A binder for this site has to cover a hydrophobic patch of phenylalanines and aliphatic side chains, spread over several helices, while accommodating the acidic residues along its edge. The target is an Hpt domain-containing protein from Roseobacteraceae, and the sequence used may be just one domain of it. All structures and binding outcomes here are computed by a model, not measured.

Target sequence: MINWDRVTELREEIGPEDFAEVVEIFLEEVEQVTSRLETAPSMASLGADLHFLKGGALNLGFNAFSTLCQAGETSCAEGTPESVDIARILQAYAESKAEFQAQLNA

Starting design, a 65-residue minibinder: SEEAERARLAKEVEELYNYLMENANPEIRKAVKVALEMYNYNPNNLQALKLVKRILQYFVKKAKQ

The predicted pose of the binder on its target:
Amino acid sequence: MINWDRVTELREEIGPEDFAEVVEIFLEEVEQVTSRLETAPSMASLGADLHFLKGGALNLGFNAFSTLCQAGETSCAEGTPESVDIARILQAYAESKAEFQAQLNA
Amino acid sequence: SEEAERARLAKEVEELYNYLMENANPEIRKAVKVALEMYNYNPNNLQALKLVKRILQYFVKKAKQ
């Protein structure tokens, strides 16, 4: 679910204090988007939203979440945004975030 | 418009980045470059520009301390 080699590399390069703050900012921005998708998704912006989520997911190593975001972005680009399984995408994010936070506390 | 808003954010991001490269100590400058690598920068994506702006604002505040 998480690419821990990438997470460790970033934390070492940036420093643990700055890493924690950058991660907090990142998750807050991601959750503004995931919250909107949960409560009031817009088919007009769904492709751009998934593109944003995919990029963030790759950088934190949320590989399963990123794969689902990519598939959804592709569906939007092909003109079928209504086929995107938003609930599955949100589930994958929640699972990845929980794993990420649990491991950071280990 | 979305295009106009992206252009404004991109300019703000550039200004914040240039401030840091001109005024921050070497450790902060390195941390900024690494932090920007943490996300997939796309100047055509409004939400990505908002994220980068917030990250850069954090480091500007730190550099002023």

The binder meets the target with its second and third helices and the loop between them. Each trial mutates the binder and is compared with the parent, the best design up to that point. Mutations carry forward only when a variant becomes the new parent.

Trial 1 is L51R, in helix 3, where the leucine rests against target I25, F26, E29 and F52. The calculation strongly disfavors it. The arginine keeps F26 and forms a salt bridge with E29, but leaves I25 and F52, and binder N45 and Q47 lose their hydrogen bonds to the target. An ion pair is probably poor compensation for putting a charge into a largely hydrophobic site.

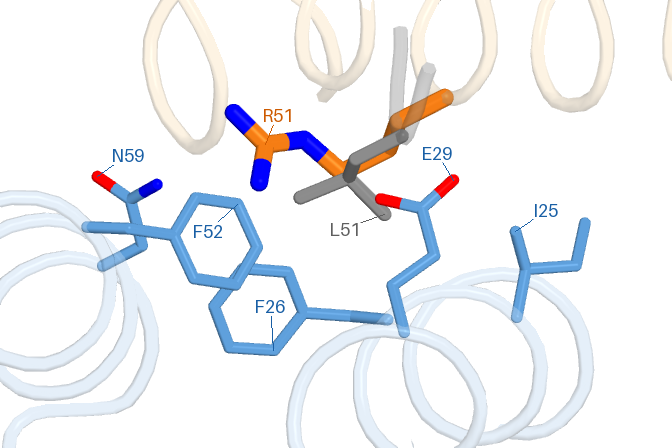
L51R beside target I25, F26, E29 and F52, with the old side chain gray, the new one orange and target residues blue. In every panel, a dashed line is a polar contact in that particular model; the description keeps to bonds found in a majority of the models.

Trial 2 combines A35T, N42R and L51R. In the parent, A35 in helix 2 touches target V22, N42 in the loop hydrogen-bonds to target H51, and L51 sits as before. This variant is also strongly disfavored. T35 retains V22, R42 has no stable partner, and R51 touches only target F26. Given trial 1, L51R could be enough to explain the result.

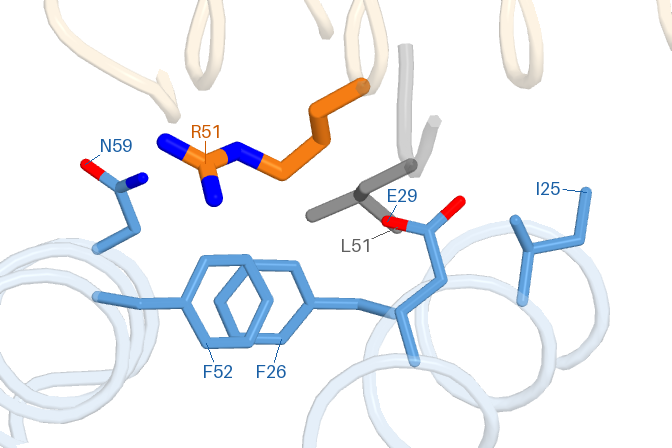
L51R in trial 2, with target I25, F26, E29 and F52.

Trial 3 makes Y39L in helix 2, where the tyrosine only grazes target F26 and N59. The calculation favors it, and the variant becomes the parent. L39 packs against F26, while binder M38 gains target L60 and binder I55 gains target I25. The smaller, nonpolar side chain seems to let the surfaces fit more closely.

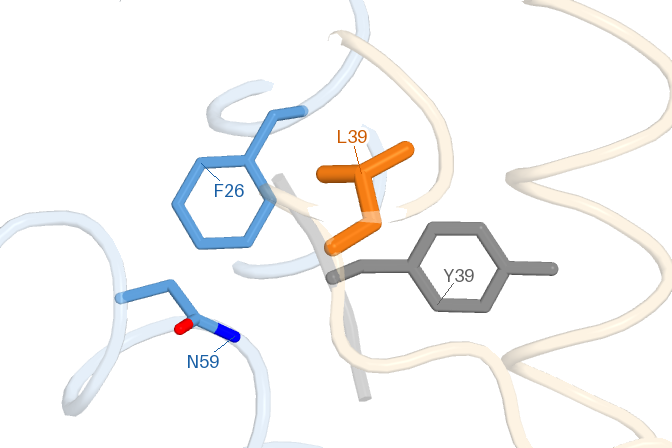
Y39L with target F26 and N59.

Trial 4 is A7E, at a helix 1 position with no lasting target contact. The calculation is essentially indifferent, and the parent stays. The glutamate finds no partner either, which is the likely reason, although binder M38 does lose touch with target F19.

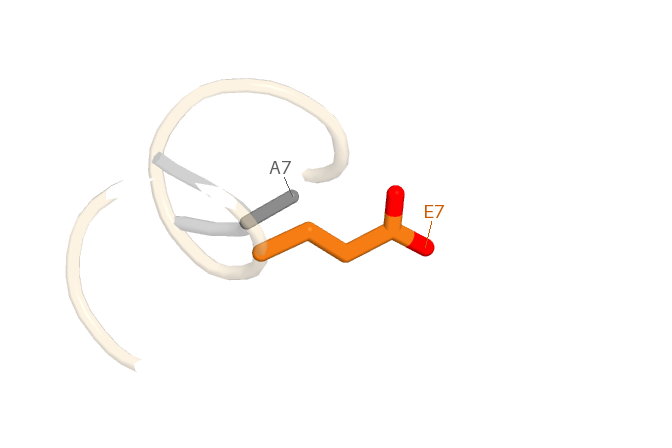
A7E, with no target residue near enough to draw.

Trial 5 brings together K30H, Q47W and F59N. K30 in helix 2 brushes target E13. In helix 3, Q47 hydrogen-bonds to target E29 and lies against V33 and F52, while F59 covers target D18 and V22. The set is strongly disfavored. The variant cannot be placed reliably on the target, so there are no new contacts to interpret. Crowding at 47 and loss of the ring at 59 are both possible causes.

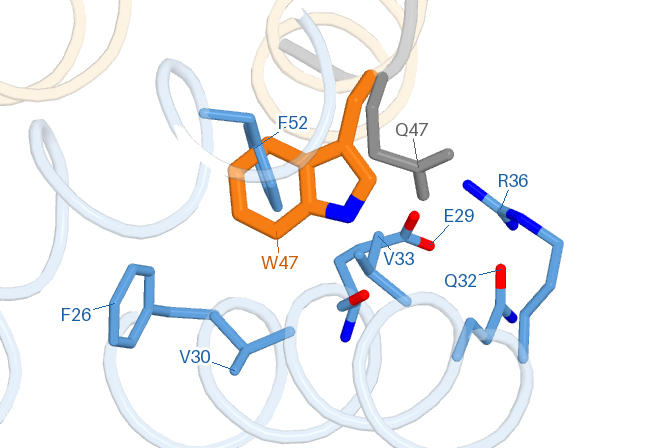
Q47W, with the variant overlaid on the parent's pose, among target E29, V33, R36 and F52.

Trial 6 tests V34L, L39V and A48L, whose parent residues touch target E13 and I14, target F26, and target F52, respectively. The variant is neither favored nor disfavored and is not kept. L34 and L48 hold the same partners, while V39 hardly reaches F26. A backbone hydrogen bond appears between binder E37 and target N59, and binder Q47 loses its bond to target E29. Small gains and losses may cancel.

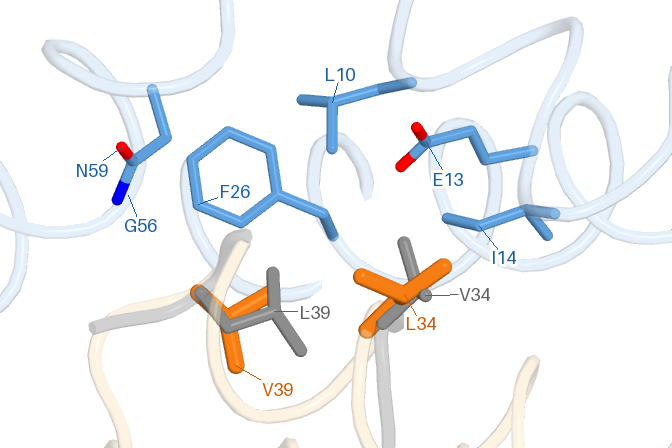
V34L and L39V with target L10, E13, I14 and F26.

Trial 7 makes M38H, N45D and I55M. M38 in helix 2 sits among target L10, F19 and L60, with a backbone hydrogen bond to N59. N45 in the loop bonds to the backbone of target A48, and I55 in helix 3 meets target V22 and I25. The calculation disfavors the combination. H38 touches target R6 and L10 and bonds to the N59 backbone, but leaves F19 and L60. D45 loses its hydrogen bond, and M55 keeps only V22. Binder Y41 gains contacts, including target F52, as binder A48 and L51 lose that ring. Disturbed hydrophobic packing is a plausible cause, but no one mutation can be blamed.

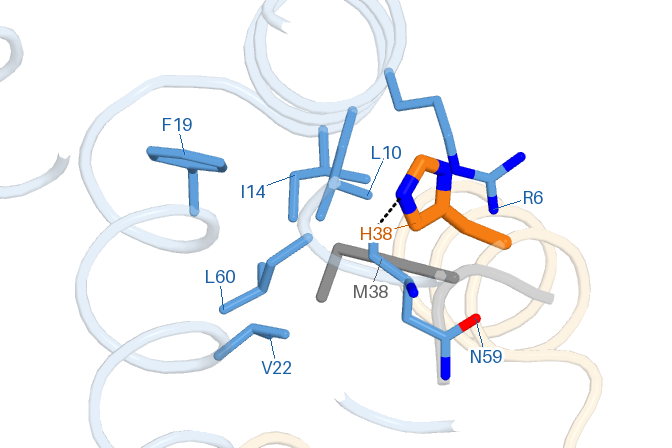
M38H with target R6, L10, F19, N59 and L60.

Trial 8 pairs K50I with I55V in helix 3. The lysine skims target E29, and the isoleucine lies on target V22 and I25. The pair is favored by the calculation, and both mutations enter the parent. The new residues have the same partners as the old, so local contacts do not explain the gain. Elsewhere, binder E37 gains a backbone hydrogen bond to target N59, and binder M38 and N42 pack against target V22 and H51, respectively, suggesting a small shift in how the binder sits.

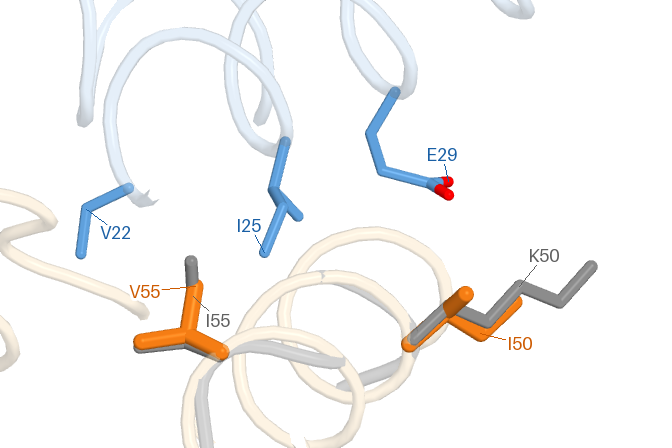
I55V and K50I with target V22, I25 and E29.

Trial 9 combines N40E, L51Y and F59V. N40 in the loop lightly touches target G55 and N59, L51 fills its site by target F26 and F52, and F59 rests on target D18 and V22. The calculation disfavors this by a wide margin. E40 and V59 make no stable contact, Y51 loses F52, and binder A31, V34 and A35 shed contacts even as M38 gains some. The tyrosine may be too large and the valine too short, though their effects cannot be separated.

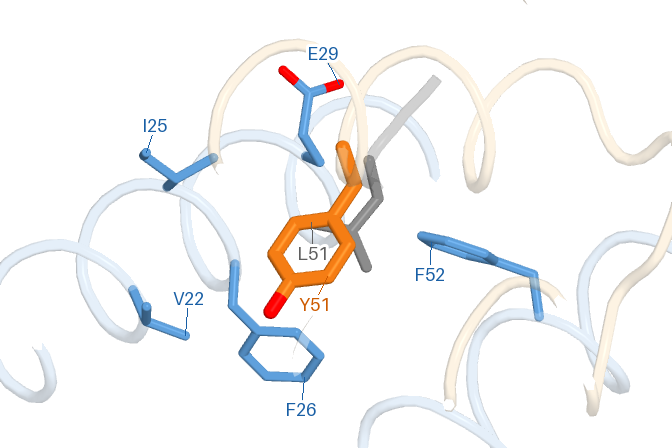
L51Y with target V22, I25, F26, E29 and F52.

Trial 10 is N40W alone, replacing the loop asparagine that grazes target G55 and N59. It is disfavored. The tryptophan packs against G55, but binder E37 loses its backbone bond to N59 and binder M38 loses target I14. The large ring apparently makes its contact at the expense of helix 2.

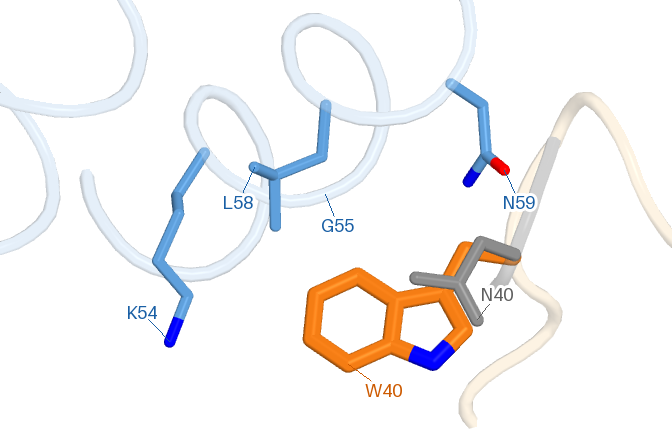
N40W with target K54, G55, L58 and N59.

Trial 11 makes M38L and A48L. M38 now reaches target L10, I14, F19, V22 and L60, and binder A48 touches target F52. The calculation disfavors the pair. L38 adds packing against target N59 but gives up I14 and V22, L48 stays on F52, and binder N42 lets go of target H51. Since A48L was part of the neutral trial 6, the shorter, branched side chain at 38 is the likelier cause, though it is not tested alone.

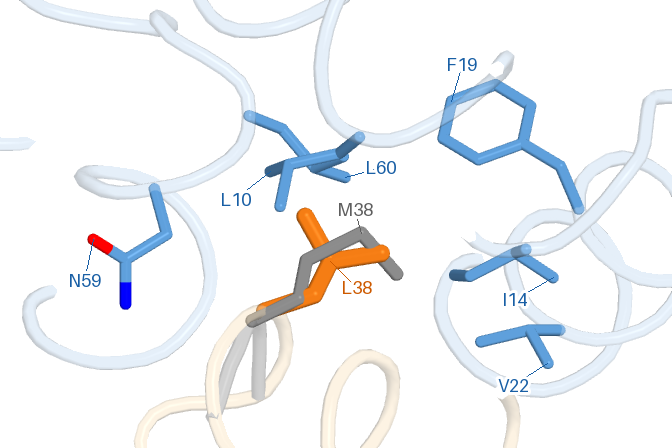
M38L with target L10, I14, F19, V22, N59 and L60.

Trial 12 is Q47Y, replacing the glutamine that bonds to target E29 and packs against V33 and F52. It is strongly disfavored. The tyrosine keeps that packing and bonds to target R36 instead of E29, while binder N45 loses its bond to target A48 and binder N42 its packing against target H51. The E29 bond also disappeared in trial 6 without a net penalty, so the ring's bulk, unsettling the nearby loop, seems the better explanation.

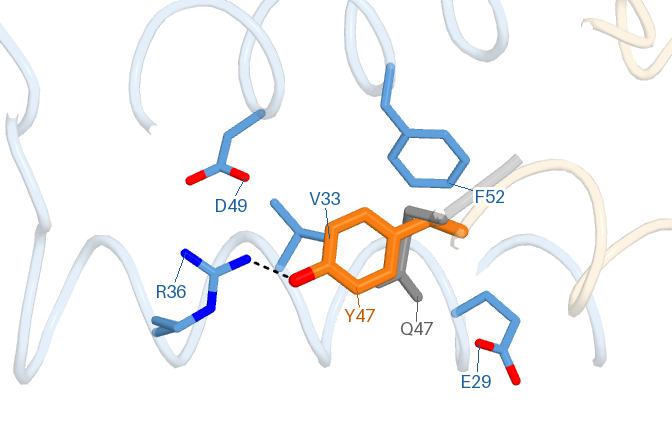
Q47Y with target E29, V33, R36, D49 and F52.

Trial 13 shortens side chains with L39V, L51A and K62G. L39 touches target F26, L51 touches target I25, F26, E29 and F52, and K62 in helix 3 forms a salt bridge with target D18. The calculation strongly disfavors the set. V39 still reaches F26, but A51 keeps only E29 and G62 has no partner. The emptied hydrophobic site and the missing salt bridge may both contribute.

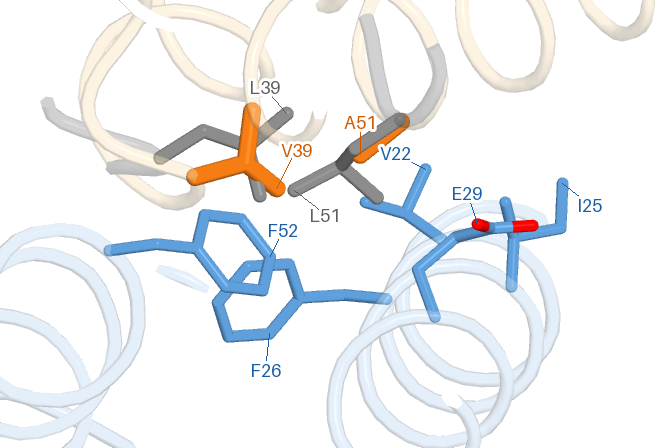
L51A and L39V with target V22, I25, F26, E29 and F52.

Trial 14 pairs K30G with Q47F. K30 is in marginal contact with target E13, and Q47 engages target E29, V33 and F52. The variant is heavily disfavored. G30 has no stable contact, and F47 keeps V33 and F52 without the hydrogen bond. Helix 2 loses packing against target I14 and V22. This fits a cost for aromatic bulk at 47, although glycine may also loosen helix 2.

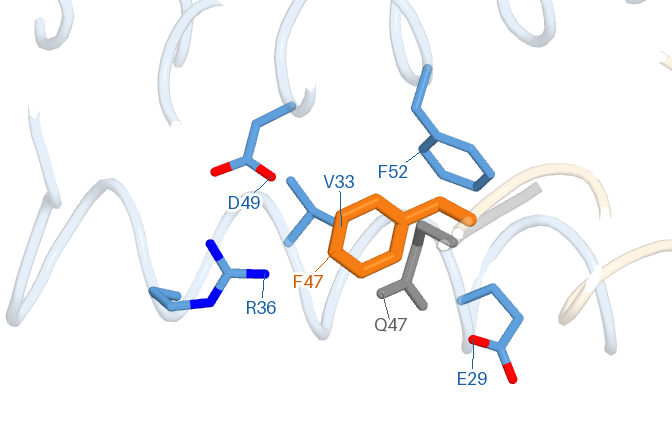
Q47F with target E29, V33, R36, D49 and F52.

Trial 15 makes R6K, K30Q and A48M. Binder R6 in helix 1 has no lasting target contact, K30 brushes target E13, and binder A48 lies on target F52. The calculation favors the variant, which becomes the parent with all three mutations. K6 remains unengaged, Q30 hydrogen-bonds to the E13 backbone, and M48 packs against F52. Binder L39 gains target V22, binder N45 takes over from N42 in packing against target H51, and Q47 loses its bond to target E29. The new hydrogen bond and a flexible methionine against the aromatic ring are both plausible contributors.

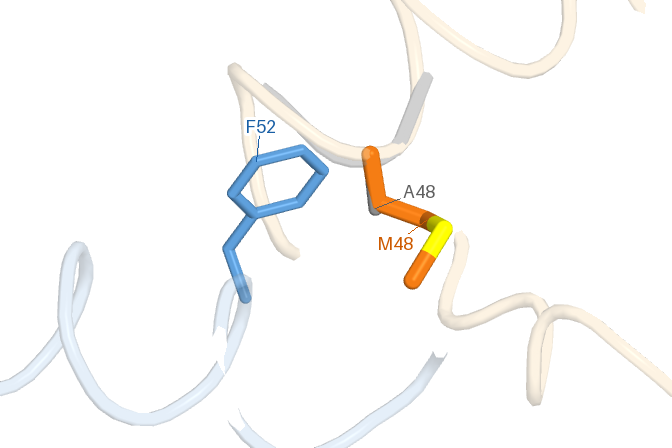
Binder mutation A48M with target F52.

Trial 16 tests N25S, V34A and N40G. N25 is a loop residue without a target partner, V34 meets target E13 and I14, and N40 now rests on target G55. The set is disfavored. S25 stays unengaged, A34 keeps the valine's partners, and G40 only skims the target, while binder E37 comes close to target E13. Repulsion between these acids, thinner packing or a more flexible loop could each play a part.

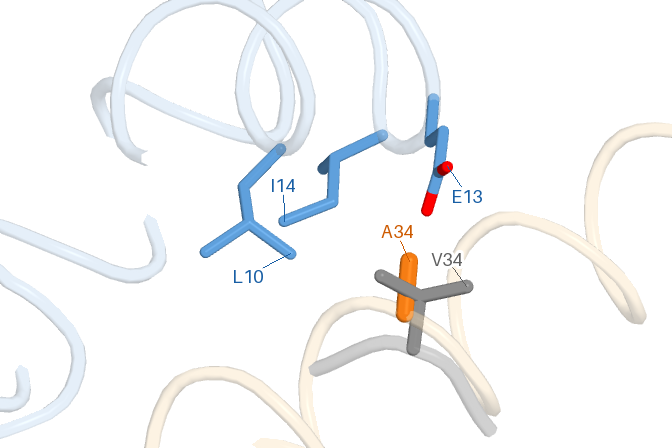
V34A with target L10, E13 and I14.

Trial 17 combines L39E and L51I. L39 lies on target V22 and F26, and L51 on target I25, F26, E29 and F52. The calculation strongly disfavors the pair. E39 trades its packing for a backbone hydrogen bond to target N59, I51 loses I25, and binder A35, E37 and M38 also lose contacts. A carboxylate probably suits this nonpolar surface poorly, and the altered branching at 51 may add to the cost.

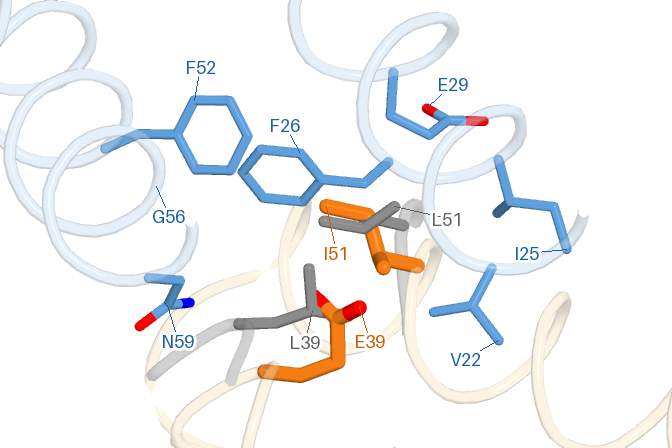
L51I and L39E with target V22, I25, F26, F52 and N59.

The best design overall is the trial 15 variant, which carries R6K, K30Q, Y39L, A48M, K50I and I55V. The calculation strongly favors it over the start and predicts its interface with confidence.

Final sequence: SEEAEKARLAKEVEELYNYLMENANPEIRQAVKVALEMLNYNPNNLQMLILVKRVLQYFVKKAKQ

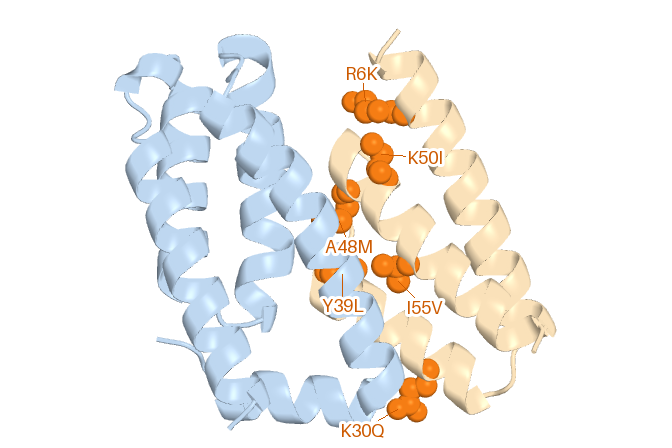
The whole final complex, with the target pale blue, the binder pale orange and side chains that differ from the start as orange spheres.

The predictions favor a binder with a closely fitted core of leucine and methionine. Position 51 does best as leucine against target I25, F26 and F52. Arginine there is strongly disfavored by itself, as is every combination containing tyrosine, alanine or isoleucine. Position 39 prefers leucine to tyrosine against target F26. Methionine at 38 spans target L10, I14, F19, V22 and L60, a reach that neither histidine nor leucine matches. Around this core, small nonpolar residues at 31, 34, 35 and 55 cover target I14, V22 and I25, helped by binder F59, and M48 lies on target F52.

At the edge, the favored design has Q30 hydrogen-bonding to the target E13 backbone, N42 and N45 securing the loop, and a slim glutamine at 47. R54 and K62 form salt bridges with the target's acidic rim, and Y58 hydrogen-bonds to it, though none of these three is tested alone. Likewise, Q30, M48, I50 and V55 are supported only as members of favored sets. The predictions argue against charge in the hydrophobic core, reshaping the side chain at 51, aromatic rings at 47 and tryptophan at 40. They favor side chains that fit their own spot while leaving the surrounding packing intact.